A minibinder against a strand of a fish interleukin-13 receptor

A phenylalanine stood out in the site: it lay on a strand of the target, with the binder's first strand and first helix both resting against it. The target was interleukin-13 receptor subunit alpha-2-like isoform X3 from Oncorhynchus, possibly a single domain of it, and the binder was a 76-residue miniprotein. Every structure and binding effect described here is a model's presumably reasonable guess, and none was measured.

Target sequence: MQGELHDHYNDRRELVKNFQCSLYSSKAMNCSWLPANQASDLQLYYGYLGPSHIAACSEYQYRDGQRTGCHLRGSFLQYDVYFKVNGTLDGLSVQNNFLVLPRYHVKPPAPKVKITEEGRNLILSWDPPDIGAVHCWNFILKYNKCQESLGKEIQLEHVPGKVSYDQRCQYRVKLKAVYTKWCGEGGSDWSEEEIYGTEIRFSPKIPPRTLTALLNKSVRSGSSAIDHRSALQL

Starting binder: MKIITVNIVIDDDDDDNIDFTFTPPDGIDEKLAKKFFLDVILFQLNEMLKKTDDEKRKKRLKKKIKKVEKKLKELE

In silico complex, binder last:
Amino acid sequence: MQGELHDHYNDRRELVKNFQCSLYSSKAMNCSWLPANQASDLQLYYGYLGPSHIAACSEYQYRDGQRTGCHLRGSFLQYDVYFKVNGTLDGLSVQNNFLVLPRYHVKPPAPKVKITEEGRNLILSWDPPDIGAVHCWNFILKYNKCQESLGKEIQLEHVPGKVSYDQRCQYRVKLKAVYTKWCGEGGSDWSEEEIYGTEIRFSPKIPPRTLTALLNKSVRSGSSAIDHRSALQL
Amino acid sequence: MKIITVNIVIDDDDDDNIDFTFTPPDGIDEKLAKKFFLDVILFQLNEMLKKTDDEKRKKRLKKKIKKVEKKLKELE
């Protein structure tokens, strides 16, 4: 049997399952995993210069008393990062070694969209992610207006976005950032929905006081309907 | 891109053996993955070499180290 440099499968070799990292900031990365075995001495190390230049994790995440992640501070975007997870299983020394290229695991926070009105348009603005160069980012704008169930999607290369504004409609807007394949791989989740405008609803129950105020100012008698039902406040 | 993984088990009582699992990622830079694997193995062999005073074991480890170093040069 070849007990040397050869490849074979053994479940007792796993300290962790689903090792993964997310580069969410120009200055920080989160890595996480599931425990594969009950190794009480689990330690994570990482480094840029291969297995011999490692730092210990100093900010572990825990679940049920077990280490399940590490918050890493530093600039990781342009490096290949070596990880070593050490532990003991049944008296044997076990290492799980990972190579992560953080530029392919980019996950910034979703942008926060600000909506302003300019002329006949809505202007949509946001701060681009602080990871990578500006040209590395595209954005997908998704919006619905009025009671339309079918939304529109627009790809944008730059802030700001611009959409025609129908003042009769409420707009509901979401945005996500996409890291371009020229720079790496990743993107944000969809932003929280931003709402702009008020949908003008056709209501047969215009409040008498509101309608009366309009009629009292108007020289157009008889053009207004008097509604005996609920009030419309504008 | 998937994360490249090398798992190692070391039995301190079993001279010179490094039991490992390595599965290269699908369609991803095979050269990068192989280099990572060899770097991990080379580091571990050197750590084992530092810990032993047995001259016979040192010779076996040095031979394995040279073999791995040759494979690394072939990737350059």

That phenylalanine was the target's F98. The binder's first strand ran antiparallel to it, with I4, V6, I8 and I10 making backbone hydrogen bonds to the target's L99, N97, Q95 and S93. The first helix laid L32, F36, D39, V40, F43 and Q44 against the target, and D19 and T21 of the second strand met the target's R13. Each swap was made in the binder and judged against the working design, the best found up to that point.

The first design modelled T5I, in the first strand, and it appeared to impair predicted binding severely. Both side chains packed on the target's F98, but the binder shifted, its I3 leaving the target's F19 and its I8 coming to rest on Q95. Isoleucine is branched like threonine but larger and without a hydroxyl, so the space beside F98 may have been too tight for it.

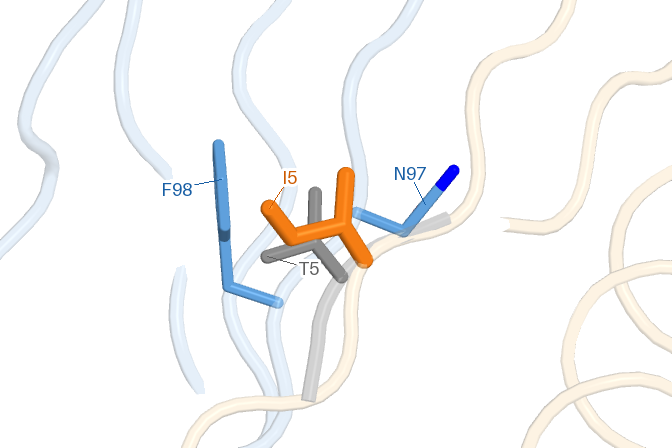
T5I beside the target's N97 and F98, with the old side chain in gray, the new one in orange and target residues in blue. In every panel, a dashed line is a polar contact in that particular model; the text follows the consensus of the predictions, so the two can differ.

With N17Q in place, the binder was predicted to roughly match the working design. This loop position made no lasting contact with the target as either amide, so the extra methylene presumably had little to act on. The swap was not kept.

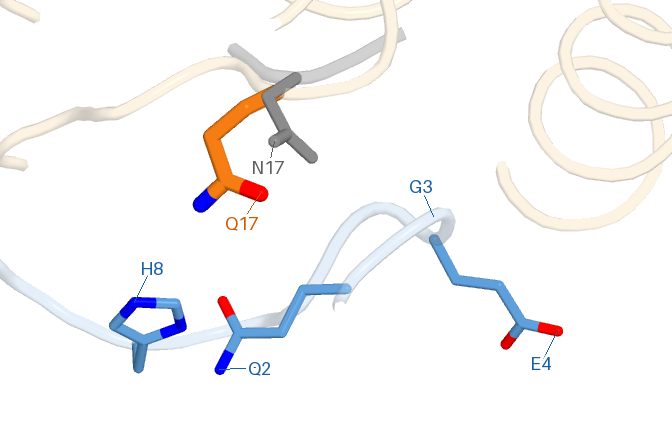
N17Q with the target's Q2, G3, E4 and H8.

The next swap evaluated was L32I, in the first helix, and it gave about as tight a predicted binder as the working design. Leucine had packed on the target's L99 and L101, whereas isoleucine only grazed L99. That packing was apparently dispensable when the replacement was an aliphatic residue of the same size. Leucine stayed.

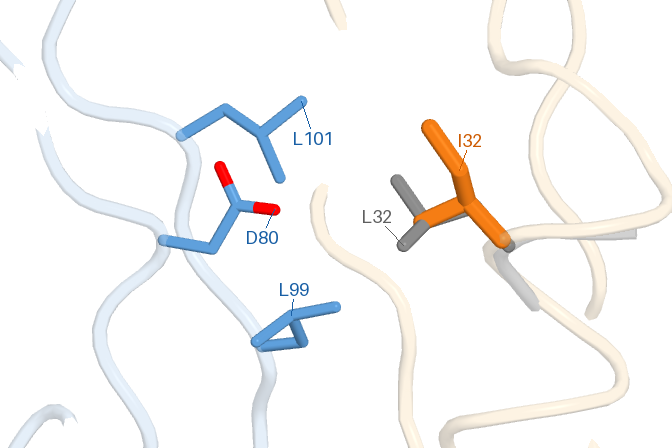
L32I with the target's D80, L99 and L101.

I4M was likely a large setback for predicted binding. Methionine still packed on the target's L99, as isoleucine had, but the backbone hydrogen bond to that residue disappeared and the binder took a different pose. Side chains that branch at the beta carbon favor an extended backbone, and the flexible methionine may have held this part of the first strand less well.

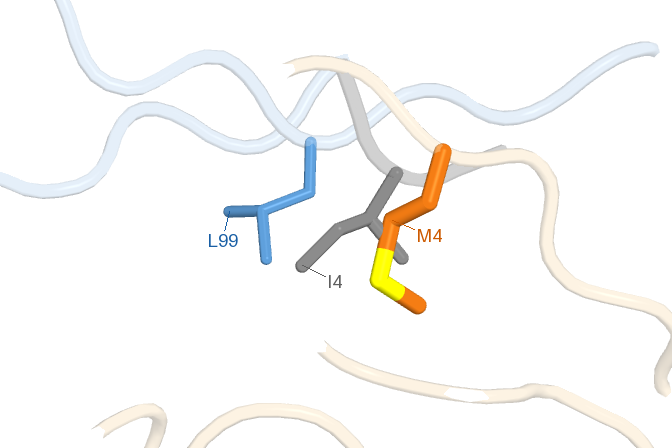
I4M beside the target's L99.

Provided N7R, I10L and D19E were present together, the binder's hold on the target was expected to loosen greatly. In the working design, N7 hydrogen-bonded to and packed on the target's N96, I10 paired with S93, and D19 formed a salt bridge with R13. The variant could not be placed with confidence, so its contacts were unknown. An arginine introduced near the target's R13 could have been repelled, but no single swap could be blamed.

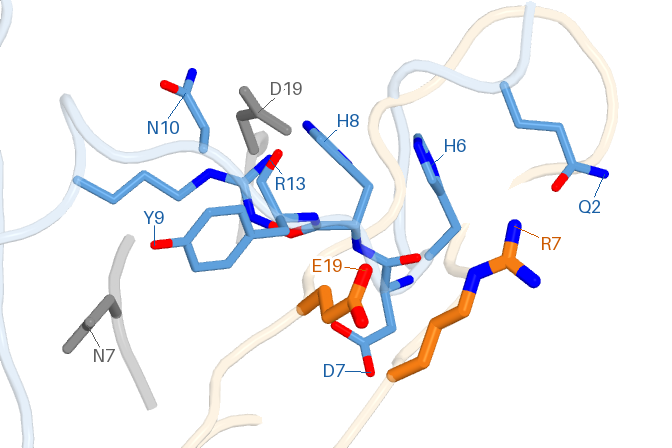
N7R and D19E, with the variant laid onto the earlier pose, near target residues including H8, Y9, N10 and R13.

It seemed that I4Y left predicted affinity far lower. Position 4 lost both its packing and its backbone hydrogen bond with the target's L99, and the tyrosine lay against the target's L5 instead. In the shifted pose, the binder's V40 and F43 found Y82 and I54, but its I3, N7 and V9 lost their packing on F19, N96 and V94. As with methionine, giving up the compact, branched isoleucine appeared to unsettle the strand pairing.

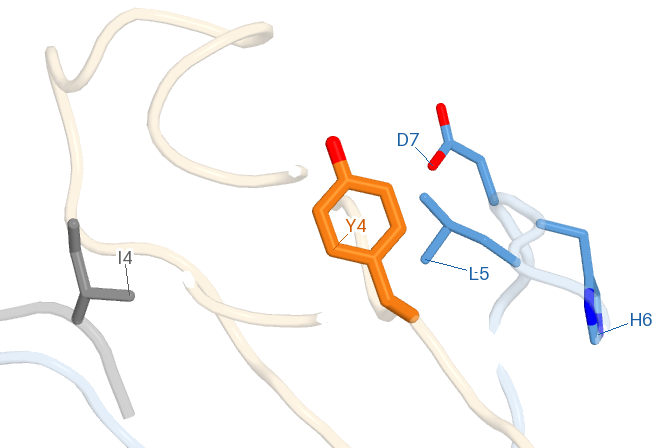
I4Y, with the old binder laid onto the new pose, near the target's L5, H6 and D7.

Modelled next was T21R, in the second strand, which appeared to weaken predicted binding. Threonine had hydrogen-bonded to the target's R13, while arginine formed a salt bridge with the neighboring E14. The new ion pair may not have repaid the lost bond and the cost of bringing a positive charge close to R13.

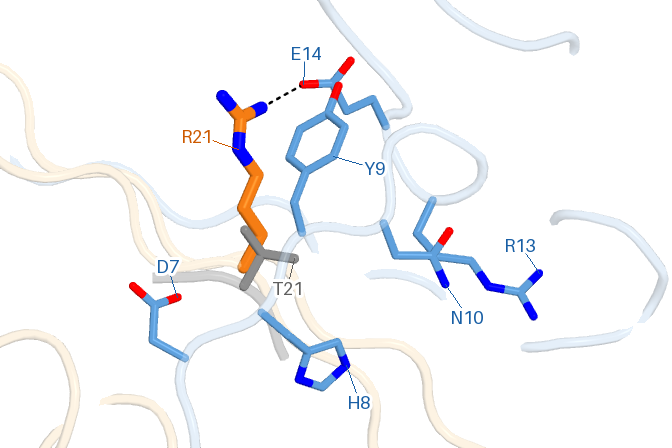
T21R with nearby target residues, including R13 and E14.

With T52S in place, the binder outperformed the working design in the prediction. Neither residue at this loop position kept any contact with the target, so the contacts did not explain the gain. Removing a methyl group may have eased the binder's own loop, though that was conjecture. This variant became the working design.

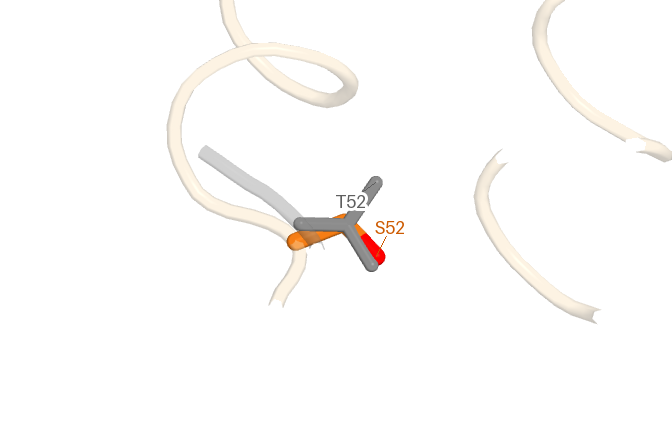
T52S, with no target residue close enough to be drawn.

F36Y, in the first helix, was evaluated on this new background and gave a far looser predicted binder. Phenylalanine had packed on the target's Y82, N97, F98 and L99. Tyrosine lost N97, kept the others and hydrogen-bonded to the backbone of F98, while the binder's K2 gained a backbone hydrogen bond to H105 and a salt bridge with E185. The added bonds did not rescue it, perhaps because a hydroxyl was costly to fit and to strip of water in so enclosed a place.

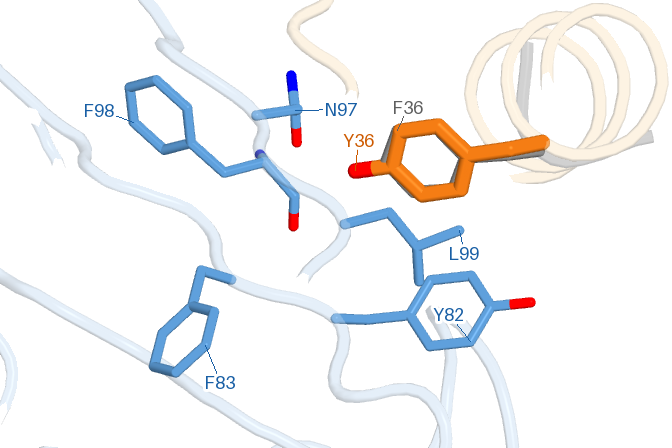
F36Y among the target's Y82, F83, N97, F98 and L99.

L32F was likely a major step back in predicted affinity. The ring packed on the target's L99 but not on L101, and the binder's M1 and K2 picked up contacts with H105, K2 also pairing with E185. Isoleucine had given up L101 without penalty, so the bulk and shape of the ring were the more plausible cause.

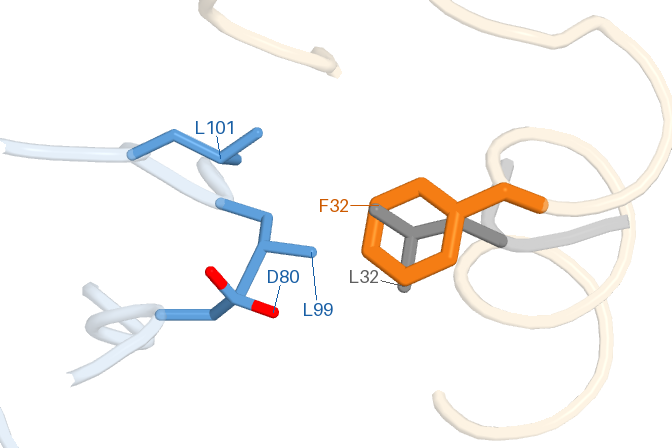
L32F with the target's D80, L99 and L101.

Once I10T, F20Y and D39E were all present, the binder's hold was predicted to tighten. T10 kept the backbone hydrogen bond to the target's S93, and Y20, like the phenylalanine before it, only brushed R13. In the helix, D39 had by now been in scant contact with the target's P51, and the longer glutamate packed against it. The binder's K2 also gained the backbone hydrogen bond to H105. The longer reach may have helped, but credit could not be divided among the swaps, and all three entered the working design.

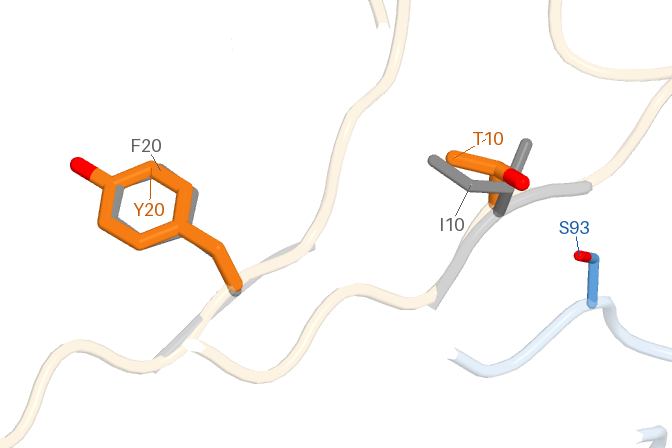
I10T and F20Y, with the target's S93.

It seemed that V6L, E39F and F43H together left predicted affinity about where it was. L6 preserved the backbone bonds to the target's N97. F39 traded P51 for L49, G50 and Y82, and H43 traded P51 and S52 for I54. The binder's M1 took over the contacts of K2 with Y104 and H105 and also reached L101, while its V9 lost V94. Gains and losses may have cancelled, and none of these swaps was kept.

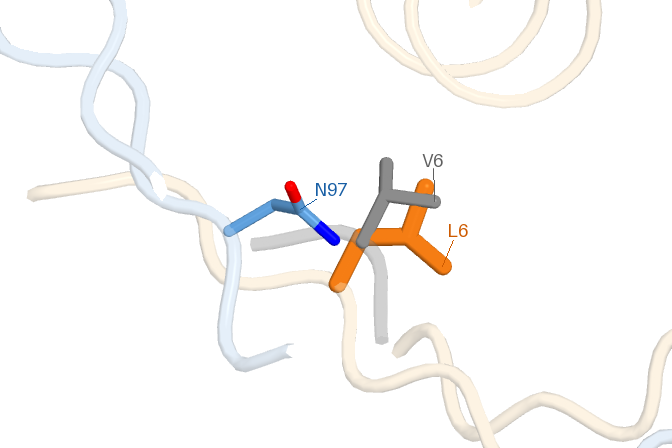
V6L beside the target's N97.

The design modelling K50E appeared to leave predicted binding essentially unaffected. Neither lysine nor glutamate at this position in the first helix stayed in touch with the target, which probably explained why even a reversal of charge mattered so little. Lysine remained.

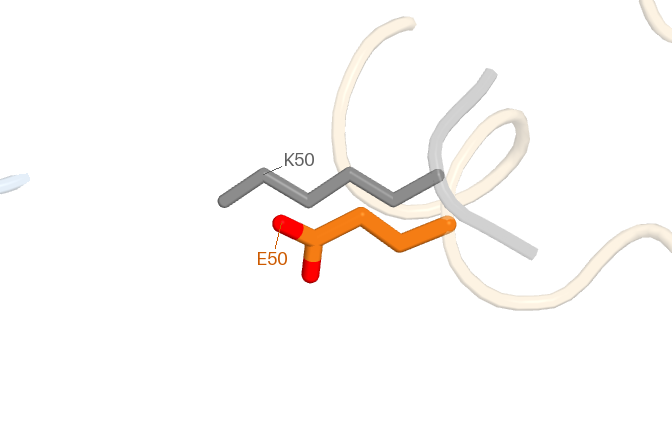
K50E, with no target residue near enough to be drawn.

With Q44N in place, the binder was predicted to fall short of the working design. Both amides hydrogen-bonded to the target's Q95, and the binder's F43 gained packing on K84, so no lost contact accounted for the decline. Asparagine is shorter and less at home in a helix, and it may have made the same bond with more strain.

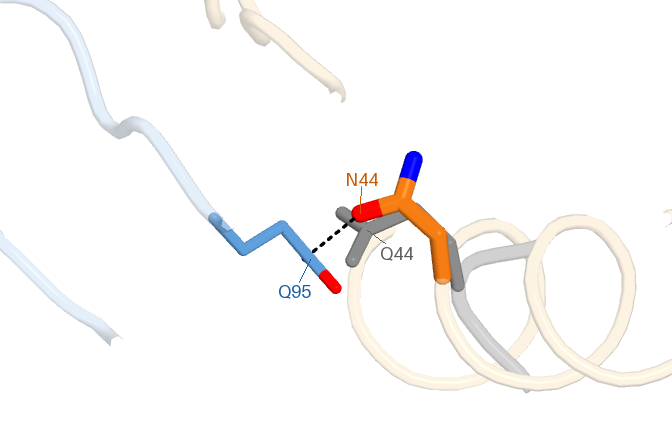
Q44N beside the target's Q95.

F43D, when evaluated, gave about as tight a predicted binder as the working design. The ring had packed on the target's P51 and S52, and aspartate replaced that packing with a salt bridge to K84. This helix position apparently could use either the loop surface or the nearby charge to similar effect. The swap was not adopted.

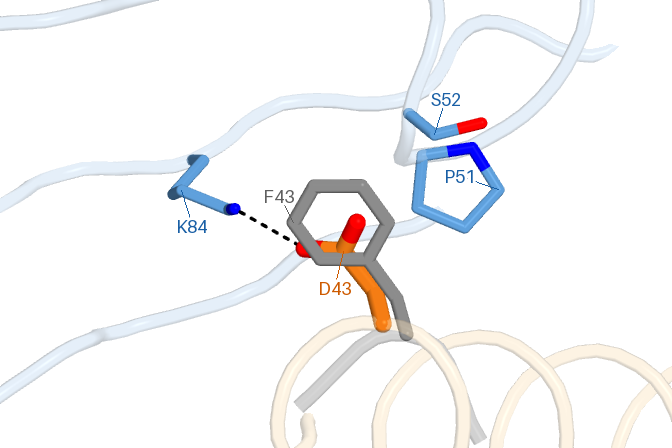
F43D with the target's P51, S52 and K84.

The best design overall carried I10T, F20Y, D39E and T52S. It was predicted to bind far better than the starting design, and its interface was modelled with confidence.

Final binder: MKIITVNIVTDDDDDDNIDYTFTPPDGIDEKLAKKFFLEVILFQLNEMLKKSDDEKRKKRLKKKIKKVEKKLKELE

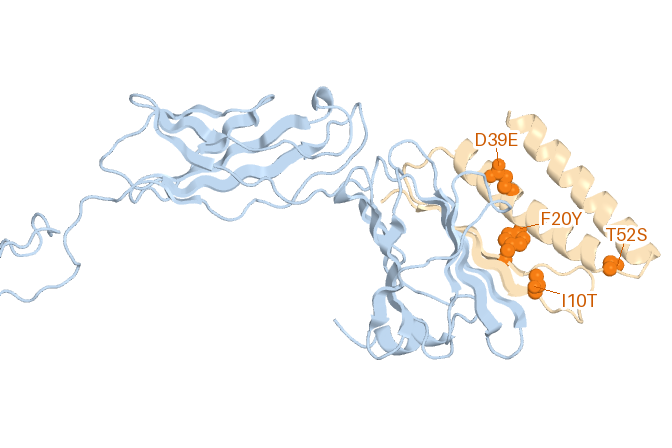
The final complex, with the target in pale blue, the binder in pale orange and the side chains that differ from the start as orange spheres.

The predictions favored a binder that paired its backbone with the target's strand from S93 to L99 and covered the adjoining surface with closely fitted side chains. On the binder's strand, they preferred isoleucine at position 4 against L99 and the small threonine at position 5 against F98, with I3 resting among F19, F98, V100 and H105. On the helix, they preferred an unsubstituted phenyl ring at position 36, leucine or isoleucine at 32, and a glutamine at 44 to meet Q95. The target's R13 was partnered by an aspartate at 19, never tested alone, and a threonine at 21. Position 43 accepted a ring or an acid, while serine at 52 and the combination of T10, Y20 and E39 were favored for less certain reasons.

The changes to avoid, by the same predictions, were methionine or tyrosine at position 4, added bulk at 5 or 32, a hydroxyl on the ring at 36, arginine at 21 and a shorter amide at 44. A new hydrogen bond or salt bridge was no guarantee of better predicted binding, and preserving the fit around F98 and L99 appeared to matter more.